# Mutations in a nanobody directed at ribosome hibernation promoting factor

An arginine stood out at the target site, set on a β-strand in a surface that also exposed two phenylalanines, an isoleucine and several acidic side chains. The target was ribosome hibernation promoting factor from Betaproteobacteria, and the binder was a nanobody. All structures and outcomes described here are computed predictions, and none was checked by experiment.

Target sequence: MNLKINSRHVEVTPGMREHLEAGFAKIRKHFDHVIDASAFLIVDKAKEKDLRQTAEITIHLKGKELFAQAHHSDLYHAMDAVVDKLERQVVKHKEKIQDHHHEKHLD

Starting nanobody: QVQLQESGGGLVQAGGSLRLSCAVSGITVSSLYVYWYRQAPGKQRELVAIINTRDITPYADSAKGRFTISRDNTKNTVYLQMDNLKPEDTAVYYCNAFNPEGDYWGQGTQVTVSS

The two are predicted to dock like this:
């Protein structure tokens, strides 16, 4: 899977990349046709702790784009929150495909 | 090239309203993250409001319920509507627009709130 990571006011480390790739391994257990992903990691010196770290991730599935974001006081927690949101969206997408394939057998 | 121009600042009495504009030229504003900051004399610059490329709009605690950030793609402009202004809102307000390829700042607009 191709994962592009961009950042603002934080240097992207190999540990951050590995962390996101591990998260995407969980998503691929549900749906292995993920084409690519892009992440944008943003740090700011906000007074509010939960606005200091932002993760935004877009994933491209066949015929579908999914997006999630999260703010947190810790960047790894923000990344985890986004991966969890994307996992839920992928499961819903998979269920929608399965429903479409089954709906035409009552005639 | 890419330019940001803030406008709409001025002097207003407490309880009043102002609308700040961040007009963008040289790039489509819909592709940018836009952050509004403010800086009072002798203080550190602080984040006020955010609009991302998907129109998600988080606010600092000091702005919640009083300020609204919005984007008008037809005018290539981001706005900060400021209601119920207080003397502590007095500052120079800056827009910052960025994406992975570039990071752009306006010159700032002065907001002064008198009691």
């Amino acid at each position: 899977m191709n994962l592009k990571i961009n950042s603002r006011h934080v240097e992207v480390t190999p540990g951050m990349r590995e962390h996101l790739e591990a998260g995407f391994a969980k998503i691929r257990k549900h749906f292995d046709h993920v084409i690519d992903a892009s992440a944008f990691l943003i740090v700011d010196k906000a007074k509010e702790k939960d606005l200091r770290q932002t993760a935004e991730i877009t994933i491209h599935l066949k015929g579908k784009e999914l997006f999630a974001q999260a703010h947190h006081s810790d960047l790894y927690h923000a990344m985890d929150a986004v991966v969890d949101k994307l996992e839920r969206q992928v499961v819903k997408h998979k269920e929608k495909i399965q429903d479409h394939h089954h709906e035409k057998h009552l005639d | 090239q890419v330019q940001l121009q803030e406008s709409g600042g001025g002097l207003v009495q407490a309880g009043g309203s102002l609308r700040l504009s961040c007009a963008v030229s040289g790039i489509t504003v819909s592709s940018l993250y836009v952050y509004w900051y403010r800086q009072a004399p002798g203080k550190q610059r602080e984040l006020v409001a955010i609009i991302n490329t998907r129109d998600i709009t988080p606010y600092a605690d000091s702005a919640k319920g009083r300020f609204t950030i919005s984007r008008d793609n037809t005018k290539n402009t981001v706005y900060l509507q400021m209601d119920n202004l207080k003397p502590e809102d007095t500052a120079v307000y800056y827009c910052n627009a960025f994406n992975p390829e570039g990071d752009y700042w306006g010159q700032g607009t002065q907001v002064t709130v008198s009691s």

Residues were numbered sequentially along each chain, without an antibody numbering scheme. In the starting model, the nanobody's CDR3 covered that arginine, target Arg8, along with Asn6, Phe40 and Ile42. CDR1 met target Phe40, Ile42, Asp44 and Glu56, while CDR2 reached Glu56, Glu65, Phe67, Gln69 and His71. Framework residues lay against the target loop running from Asp44 to Glu48.

Every mutation was made in the nanobody. Each mutant was built from, and compared with, the best design available at that point, called the template.

## Pro100Ala

Pro100Ala was predicted to raise binding. Pro100, in CDR3, had packed against target Asn6 and Phe40, and alanine kept only the contact with Asn6. The contacts therefore did not explain the gain, although removing the proline ring may have let the loop settle more comfortably. This mutant became the template.

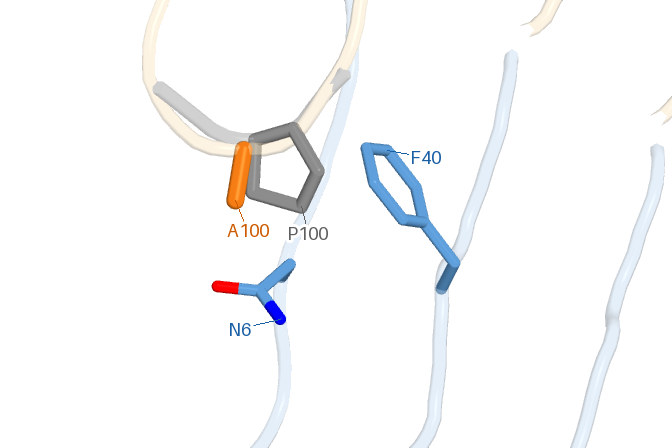
Pro100Ala beside target Asn6 and Phe40, with the old side chain in gray, the new one in orange and target residues in blue. The close-ups each come from a single predicted structure, whose polar contacts are dashed; the description keeps to bonds found in a majority of the models.

## Tyr33Asn

The bottom line for Tyr33Asn was much poorer predicted binding. In CDR1, Tyr33 had rested on target Phe40, Ile42 and Glu56 and hydrogen-bonded to the glutamate. The mutant could not be placed reliably on the target. Asparagine was probably too short to cover the nonpolar surface or reach the carboxylate.

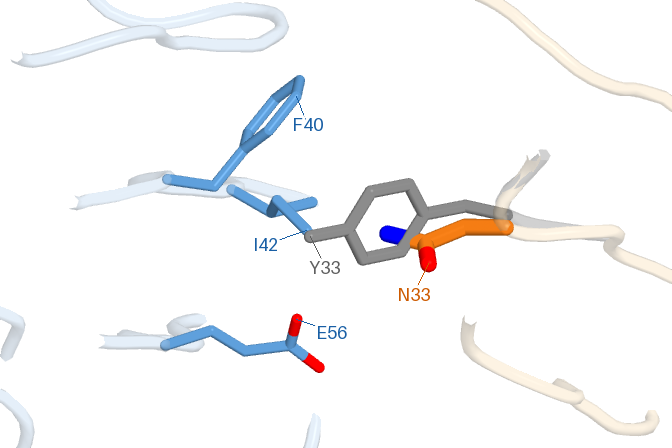
Tyr33Asn laid onto the template's pose, with target Phe40, Ile42 and Glu56.

## Arg54Phe

Our calculations indicated that Arg54Phe strongly disfavored complex formation. In the template, this CDR2 arginine formed a salt bridge with target Glu65, hydrogen-bonded to target Thr58 and lay against Phe67. No trustworthy complex emerged with phenylalanine. Its ring could in principle pack on Phe67, but could replace neither polar interaction.

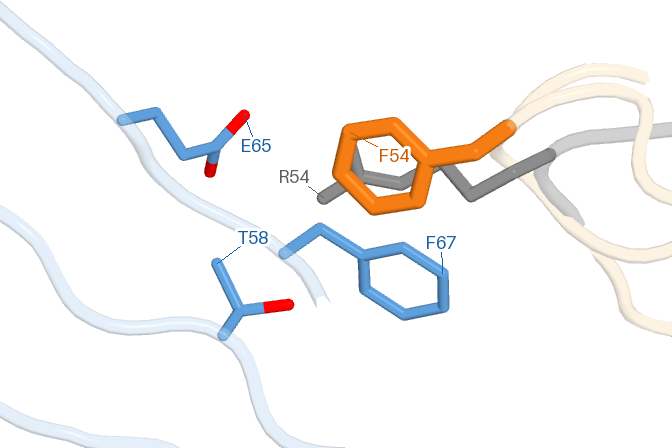
Arg54Phe near target Thr58, Glu65 and Phe67.

## Arg54Lys

Set against the template, Arg54Lys was a far weaker binder in the model. Lysine retained the salt bridge to target Glu65 and the packing on Phe67, but lacked the hydrogen bond to Thr58. Positive charge alone was thus insufficient. The flat guanidinium group of arginine, which can donate several hydrogen bonds and stack on a ring, may have suited this spot better than an amine.

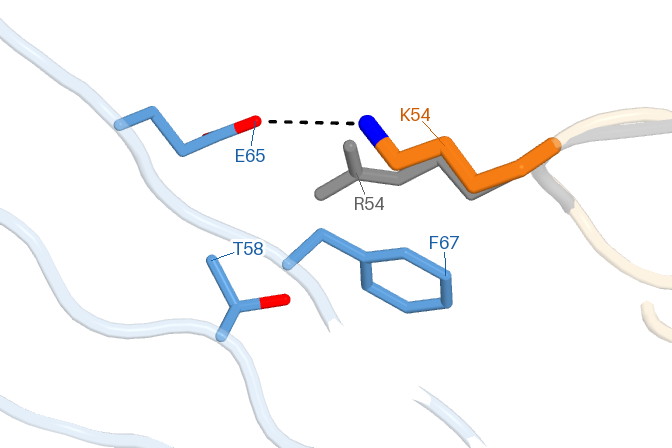
Arg54Lys near target Thr58, Glu65 and Phe67.

## Asn96Tyr

According to the model, Asn96Tyr likely diminished binding by a wide margin. Asn96, in CDR3, had hydrogen-bonded to target Arg8, whereas tyrosine bonded to His9. Nanobody Asn99 gained a backbone hydrogen bond to Arg8, but three other nanobody contacts disappeared: Asp103 with Arg8, Tyr35 with Asp44, and Arg54 with Thr58. The bulky ring appeared to disturb the arrangement around Arg8 and beyond.

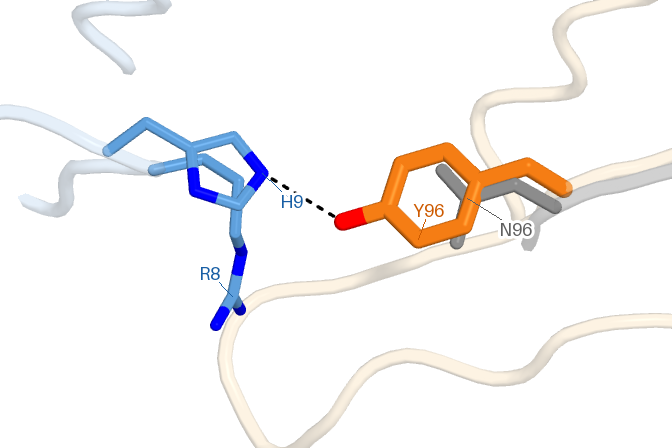
Asn96Tyr beside target Arg8 and His9.

## Arg54His

For Arg54His, the predicted call was weakened binding relative to the template. Histidine still packed on target Phe67 but engaged neither Glu65 nor Thr58, as might be expected of a shorter, mostly neutral side chain. The penalty was smaller than with lysine, which had kept the salt bridge, and the contacts did not account for that order.

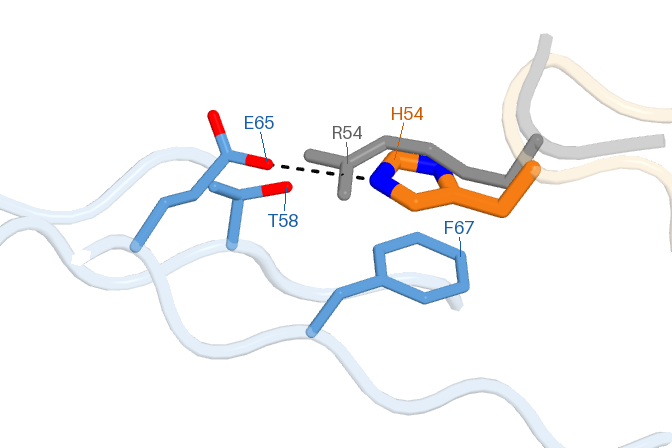
Arg54His near target Thr58, Glu65 and Phe67.

## Ile56Gly

With Ile56Gly, predicted binding fell sharply. The CDR2 isoleucine had packed against target Phe67 and Gln69, and without it the model found no dependable binding position. Glycine removed the nonpolar side chain altogether and may also have made the loop too flexible.

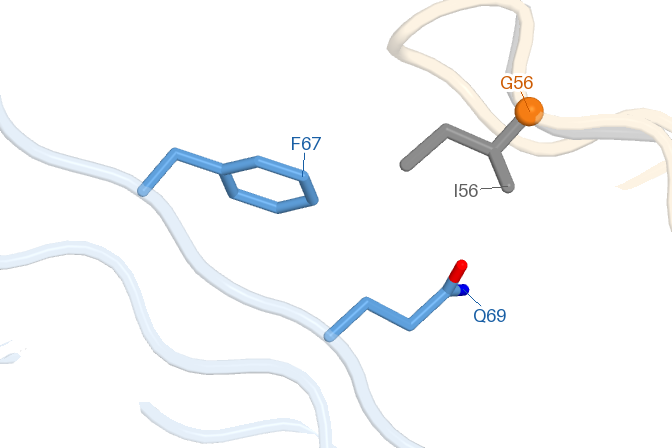
Ile56Gly beside target Phe67 and Gln69.

## Tyr35Val

Tyr35Val came down to much poorer computed binding. Tyr35, in CDR1, had packed against target Asp44, and the valine mutant gave no credible complex. The loss was larger than this modest contact would suggest. The ring may have filled space between the proteins or supported neighboring nanobody side chains.

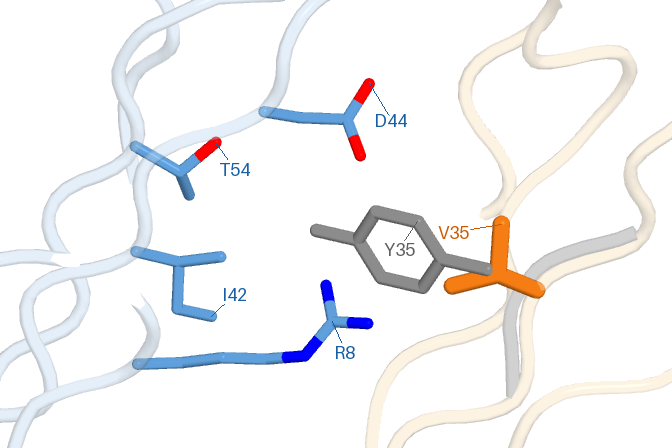
Tyr35Val laid onto the template's pose, with target Arg8, Ile42, Asp44 and Thr54.

## Asp103Gln

The calculations showed Asp103Gln to be highly unfavorable for complex formation. Asp103, in CDR3, had formed a salt bridge with target Arg8, and the mutant's placement was uncertain. Glutamine can accept hydrogen bonds, but it is neutral and longer than aspartate. The arginine probably needed a well-positioned negative charge opposite it.

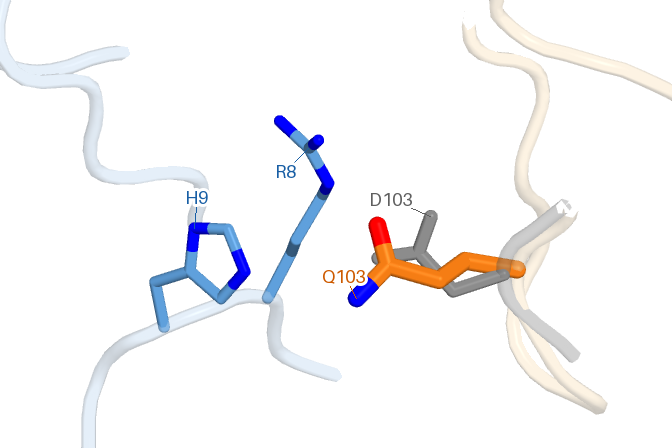
Asp103Gln laid onto the template's pose, with target Arg8 and His9.

## Tyr33Arg

Compared with the template, Tyr33Arg was predicted to be a stronger binder. Arginine kept the packing on target Phe40 and Glu56, gave up Ile42, and replaced the hydrogen bond to Glu56 with a salt bridge. Unlike asparagine, it was long enough to lie along the surface and reach the carboxylate.

The charge pairing presumably outweighed three further losses in CDR2, where Asn52 left target Glu56, Arg54 left target Thr58 and Ile56 left target Phe67. That also suggested the bond to Thr58 was not arginine's only advantage at position 54. This mutant became the template, carrying Tyr33Arg+Pro100Ala.

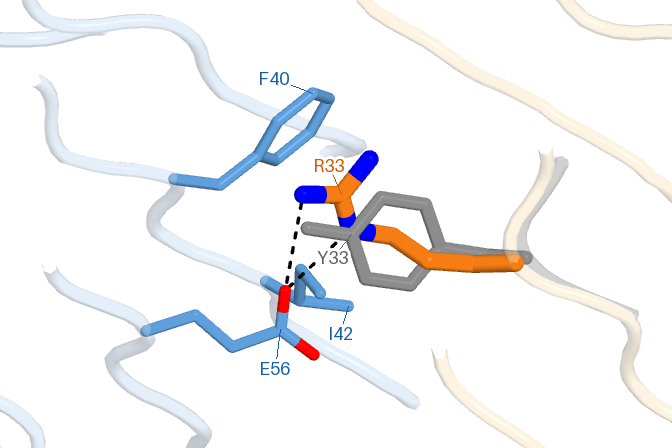
Tyr33Arg beside target Phe40, Ile42 and Glu56.

## Asn96Trp

The model suggested that Asn96Trp greatly reduced binding. Tryptophan abandoned the hydrogen bond to target Arg8 and packed on His9. Nanobody Gln44 gained contact with target Lys47, Arg45 formed a salt bridge with Asp44, and Ile56 returned to Phe67. However, nanobody Leu47 lost target Ala46, and Asp61 lost its packing and backbone hydrogen bond with Glu48. As with tyrosine, a large ring here seemed to shift the wider interface, and the new contacts did not compensate.

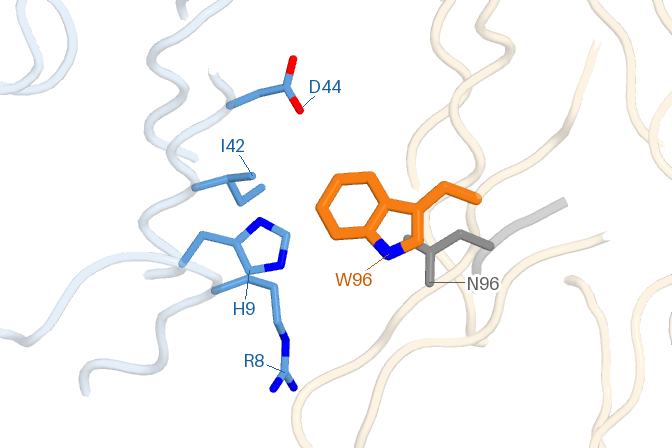
Asn96Trp among target Arg8, His9, Ile42 and Asp44.

## Ala100Tyr

The computed verdict on Ala100Tyr was greatly weakened binding. Tyrosine packed on target Asn6, as alanine had, and nanobody Asn52 gained a hydrogen bond to Gln69. No lost contact explained the decline. The order of alanine, then proline, then tyrosine was consistent with a CDR3 position that preferred little bulk.

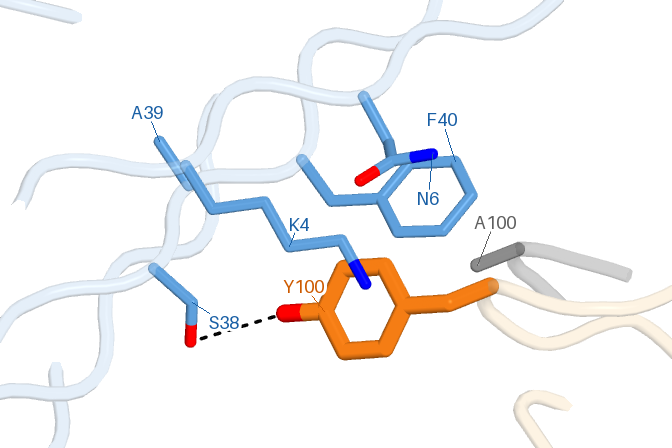
Ala100Tyr near target Lys4, Asn6, Ser38, Ala39 and Phe40.

## Tyr35Asn

Predicted binding dropped steeply with Tyr35Asn. The tyrosine's packing on target Asp44 gave way to a model with no reliable docking position. An amide could in principle hydrogen-bond to an aspartate, but asparagine probably lacked the reach and surface of the ring.

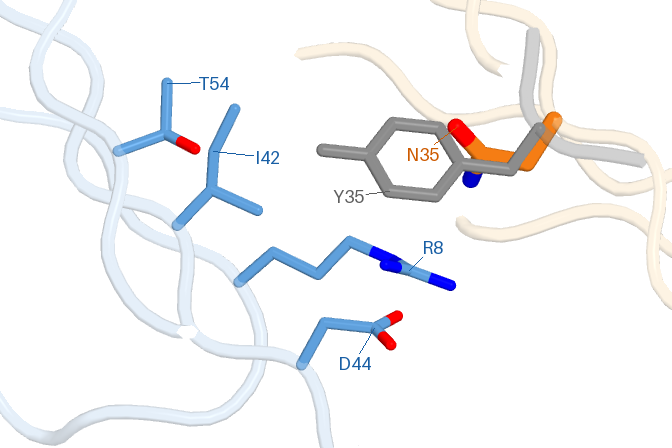
Tyr35Asn laid onto the template's pose, with target Arg8, Ile42, Asp44 and Thr54.

## Tyr35Asp

The net result of Tyr35Asp was far poorer predicted binding. Again, the complex could not be modelled with confidence. Aspartate removed the ring that had lain against target Asp44 and would bring a like charge toward it. Repulsion may have contributed, but the neutral replacements had also fared badly, making lost bulk the simpler explanation.

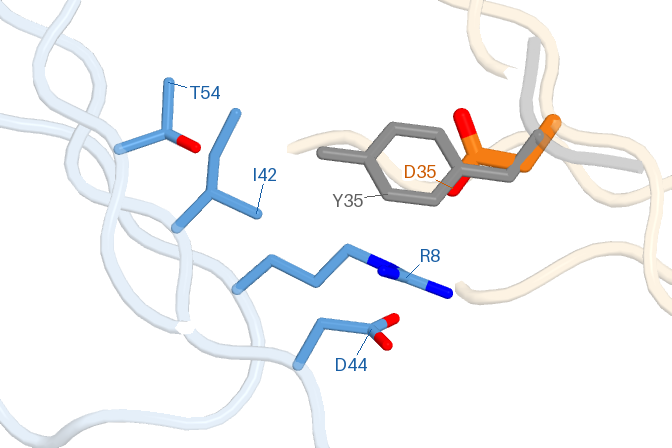
Tyr35Asp laid onto the template's pose, with target Arg8, Ile42, Asp44 and Thr54.

## Tyr35Val with Arg33 present

Our calculations indicated that Tyr35Val, now made in the template containing Arg33, again strongly disfavored the complex. No convincing binding arrangement was found. The new salt bridge to target Glu56 evidently could not make up for removing the ring that packed on Asp44.

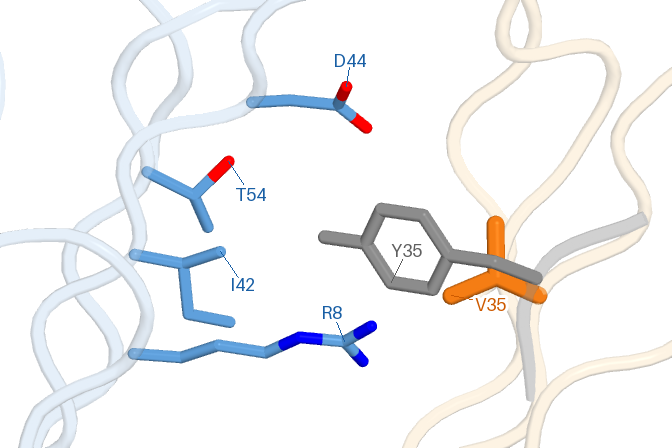
Tyr35Val near target Arg8, Ile42, Asp44 and Thr54.

## Pro58Ala

Relative to the template, Pro58Ala was modelled as a stronger binder. Both proline and alanine packed on target His71 from this CDR2 position, and in the mutant nanobody Ile56 regained its contact with Phe67. The smaller, less constrained residue may have allowed CDR2 to sit closer to the target strand. This mutant became the template, carrying Tyr33Arg+Pro58Ala+Pro100Ala.

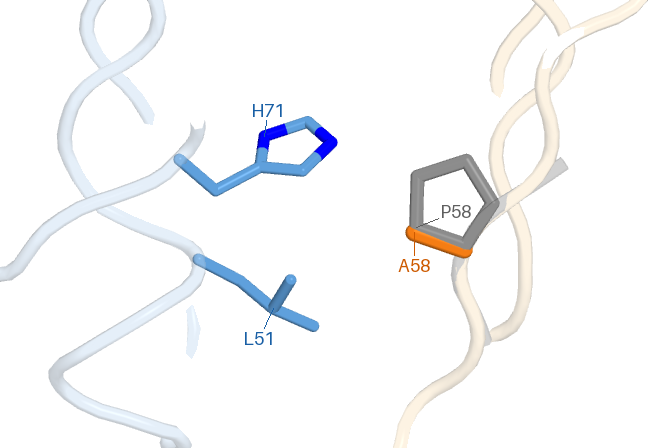
Pro58Ala beside target Leu51 and His71.

## Ile56Val

By the model's account, Ile56Val likely left binding about the same. Valine, one carbon smaller, kept the packing on target Gln69 but no longer reached Phe67. Taken with the glycine result, this suggested that a branched nonpolar side chain mattered more than that particular contact. The template retained isoleucine.

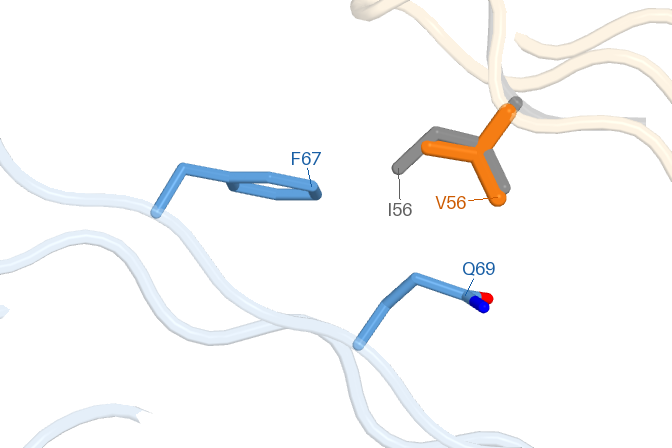
Ile56Val beside target Phe67 and Gln69.

## Phe98Ser

Phe98Ser was judged in the calculations to weaken binding severely. Phe98, in CDR3, had packed against target Arg8, Phe40 and Ile42, and the serine mutant had no well-defined position on the target. An aromatic ring can cover nonpolar side chains while lying against an arginine, and a small hydroxyl side chain probably could do neither.

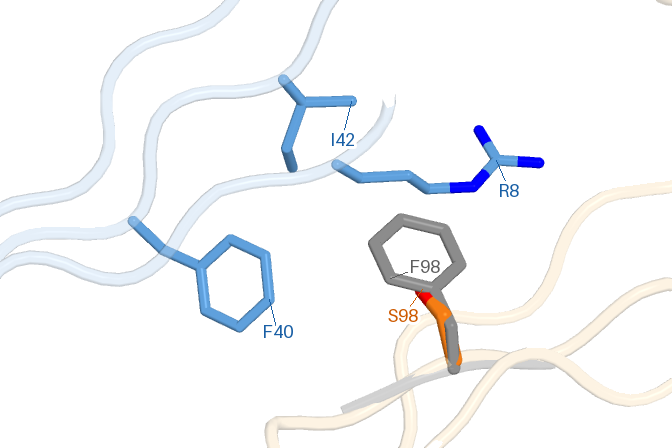
Phe98Ser laid onto the template's pose, with target Arg8, Phe40 and Ile42.

## Tyr35Leu

Under Tyr35Leu, predicted binding went down markedly. Where tyrosine had packed on target Asp44, leucine only grazed Asp44 and Arg8. In the framework, Leu47 lost target Ala46, and Asp61 lost its packing and backbone hydrogen bond with Glu48. Even a sizeable aliphatic residue seemed unable to stand in for the ring, which may have helped seat the framework against the target loop.

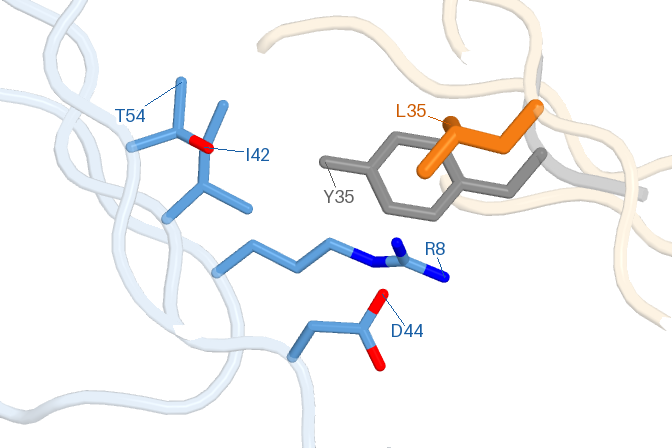
Tyr35Leu near target Arg8, Ile42, Asp44 and Thr54.

## The resulting design

The best design was Tyr33Arg+Pro58Ala+Pro100Ala. It was predicted to bind far better than the starting nanobody, and its interface was modelled with confidence.

Final nanobody: QVQLQESGGGLVQAGGSLRLSCAVSGITVSSLRVYWYRQAPGKQRELVAIINTRDITAYADSAKGRFTISRDNTKNTVYLQMDNLKPEDTAVYYCNAFNAEGDYWGQGTQVTVSS

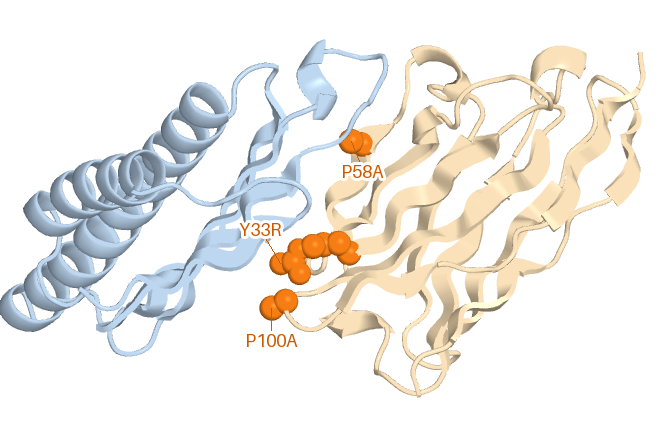
The whole final complex, with the target in pale blue, the nanobody in pale orange and the side chains that differ from the start as orange spheres.

## What the predictions favored for this target

Around target Arg8, the predictions favored three complementary CDR3 residues: a compact hydrogen-bonding Asn96, a negatively charged Asp103, and an aromatic Phe98 that also covered target Phe40 and Ile42. In CDR1, they favored the ring of Tyr35 against target Asp44, since every smaller replacement tried was heavily penalized.

Two target glutamates were best met by arginines. Nanobody Arg33 paired with Glu56 while packing on Phe40, and Arg54 paired with Glu65 while packing on Phe67. Nanobody position 56 suited isoleucine or valine against target Gln69. At nanobody positions 58 and 100, facing target His71 and Asn6 respectively, alanine was preferred to proline.

The final model also had nanobody Asn52 bonded to target Gln69, and framework contacts from Tyr37 to target Asp44, Glu46 to Lys47, Leu47 to Ala46 and Leu51, and Asp61 to Glu48, the last despite their like charges. These positions were never mutated, so their preferences remained unknown.

The predictions argued against large rings at nanobody positions 96 and 100, short side chains at 33, 35 and 98, glycine at 56, and neutralizing Asp103. They also disfavored each replacement tried for Arg54, including lysine, which preserved the charge.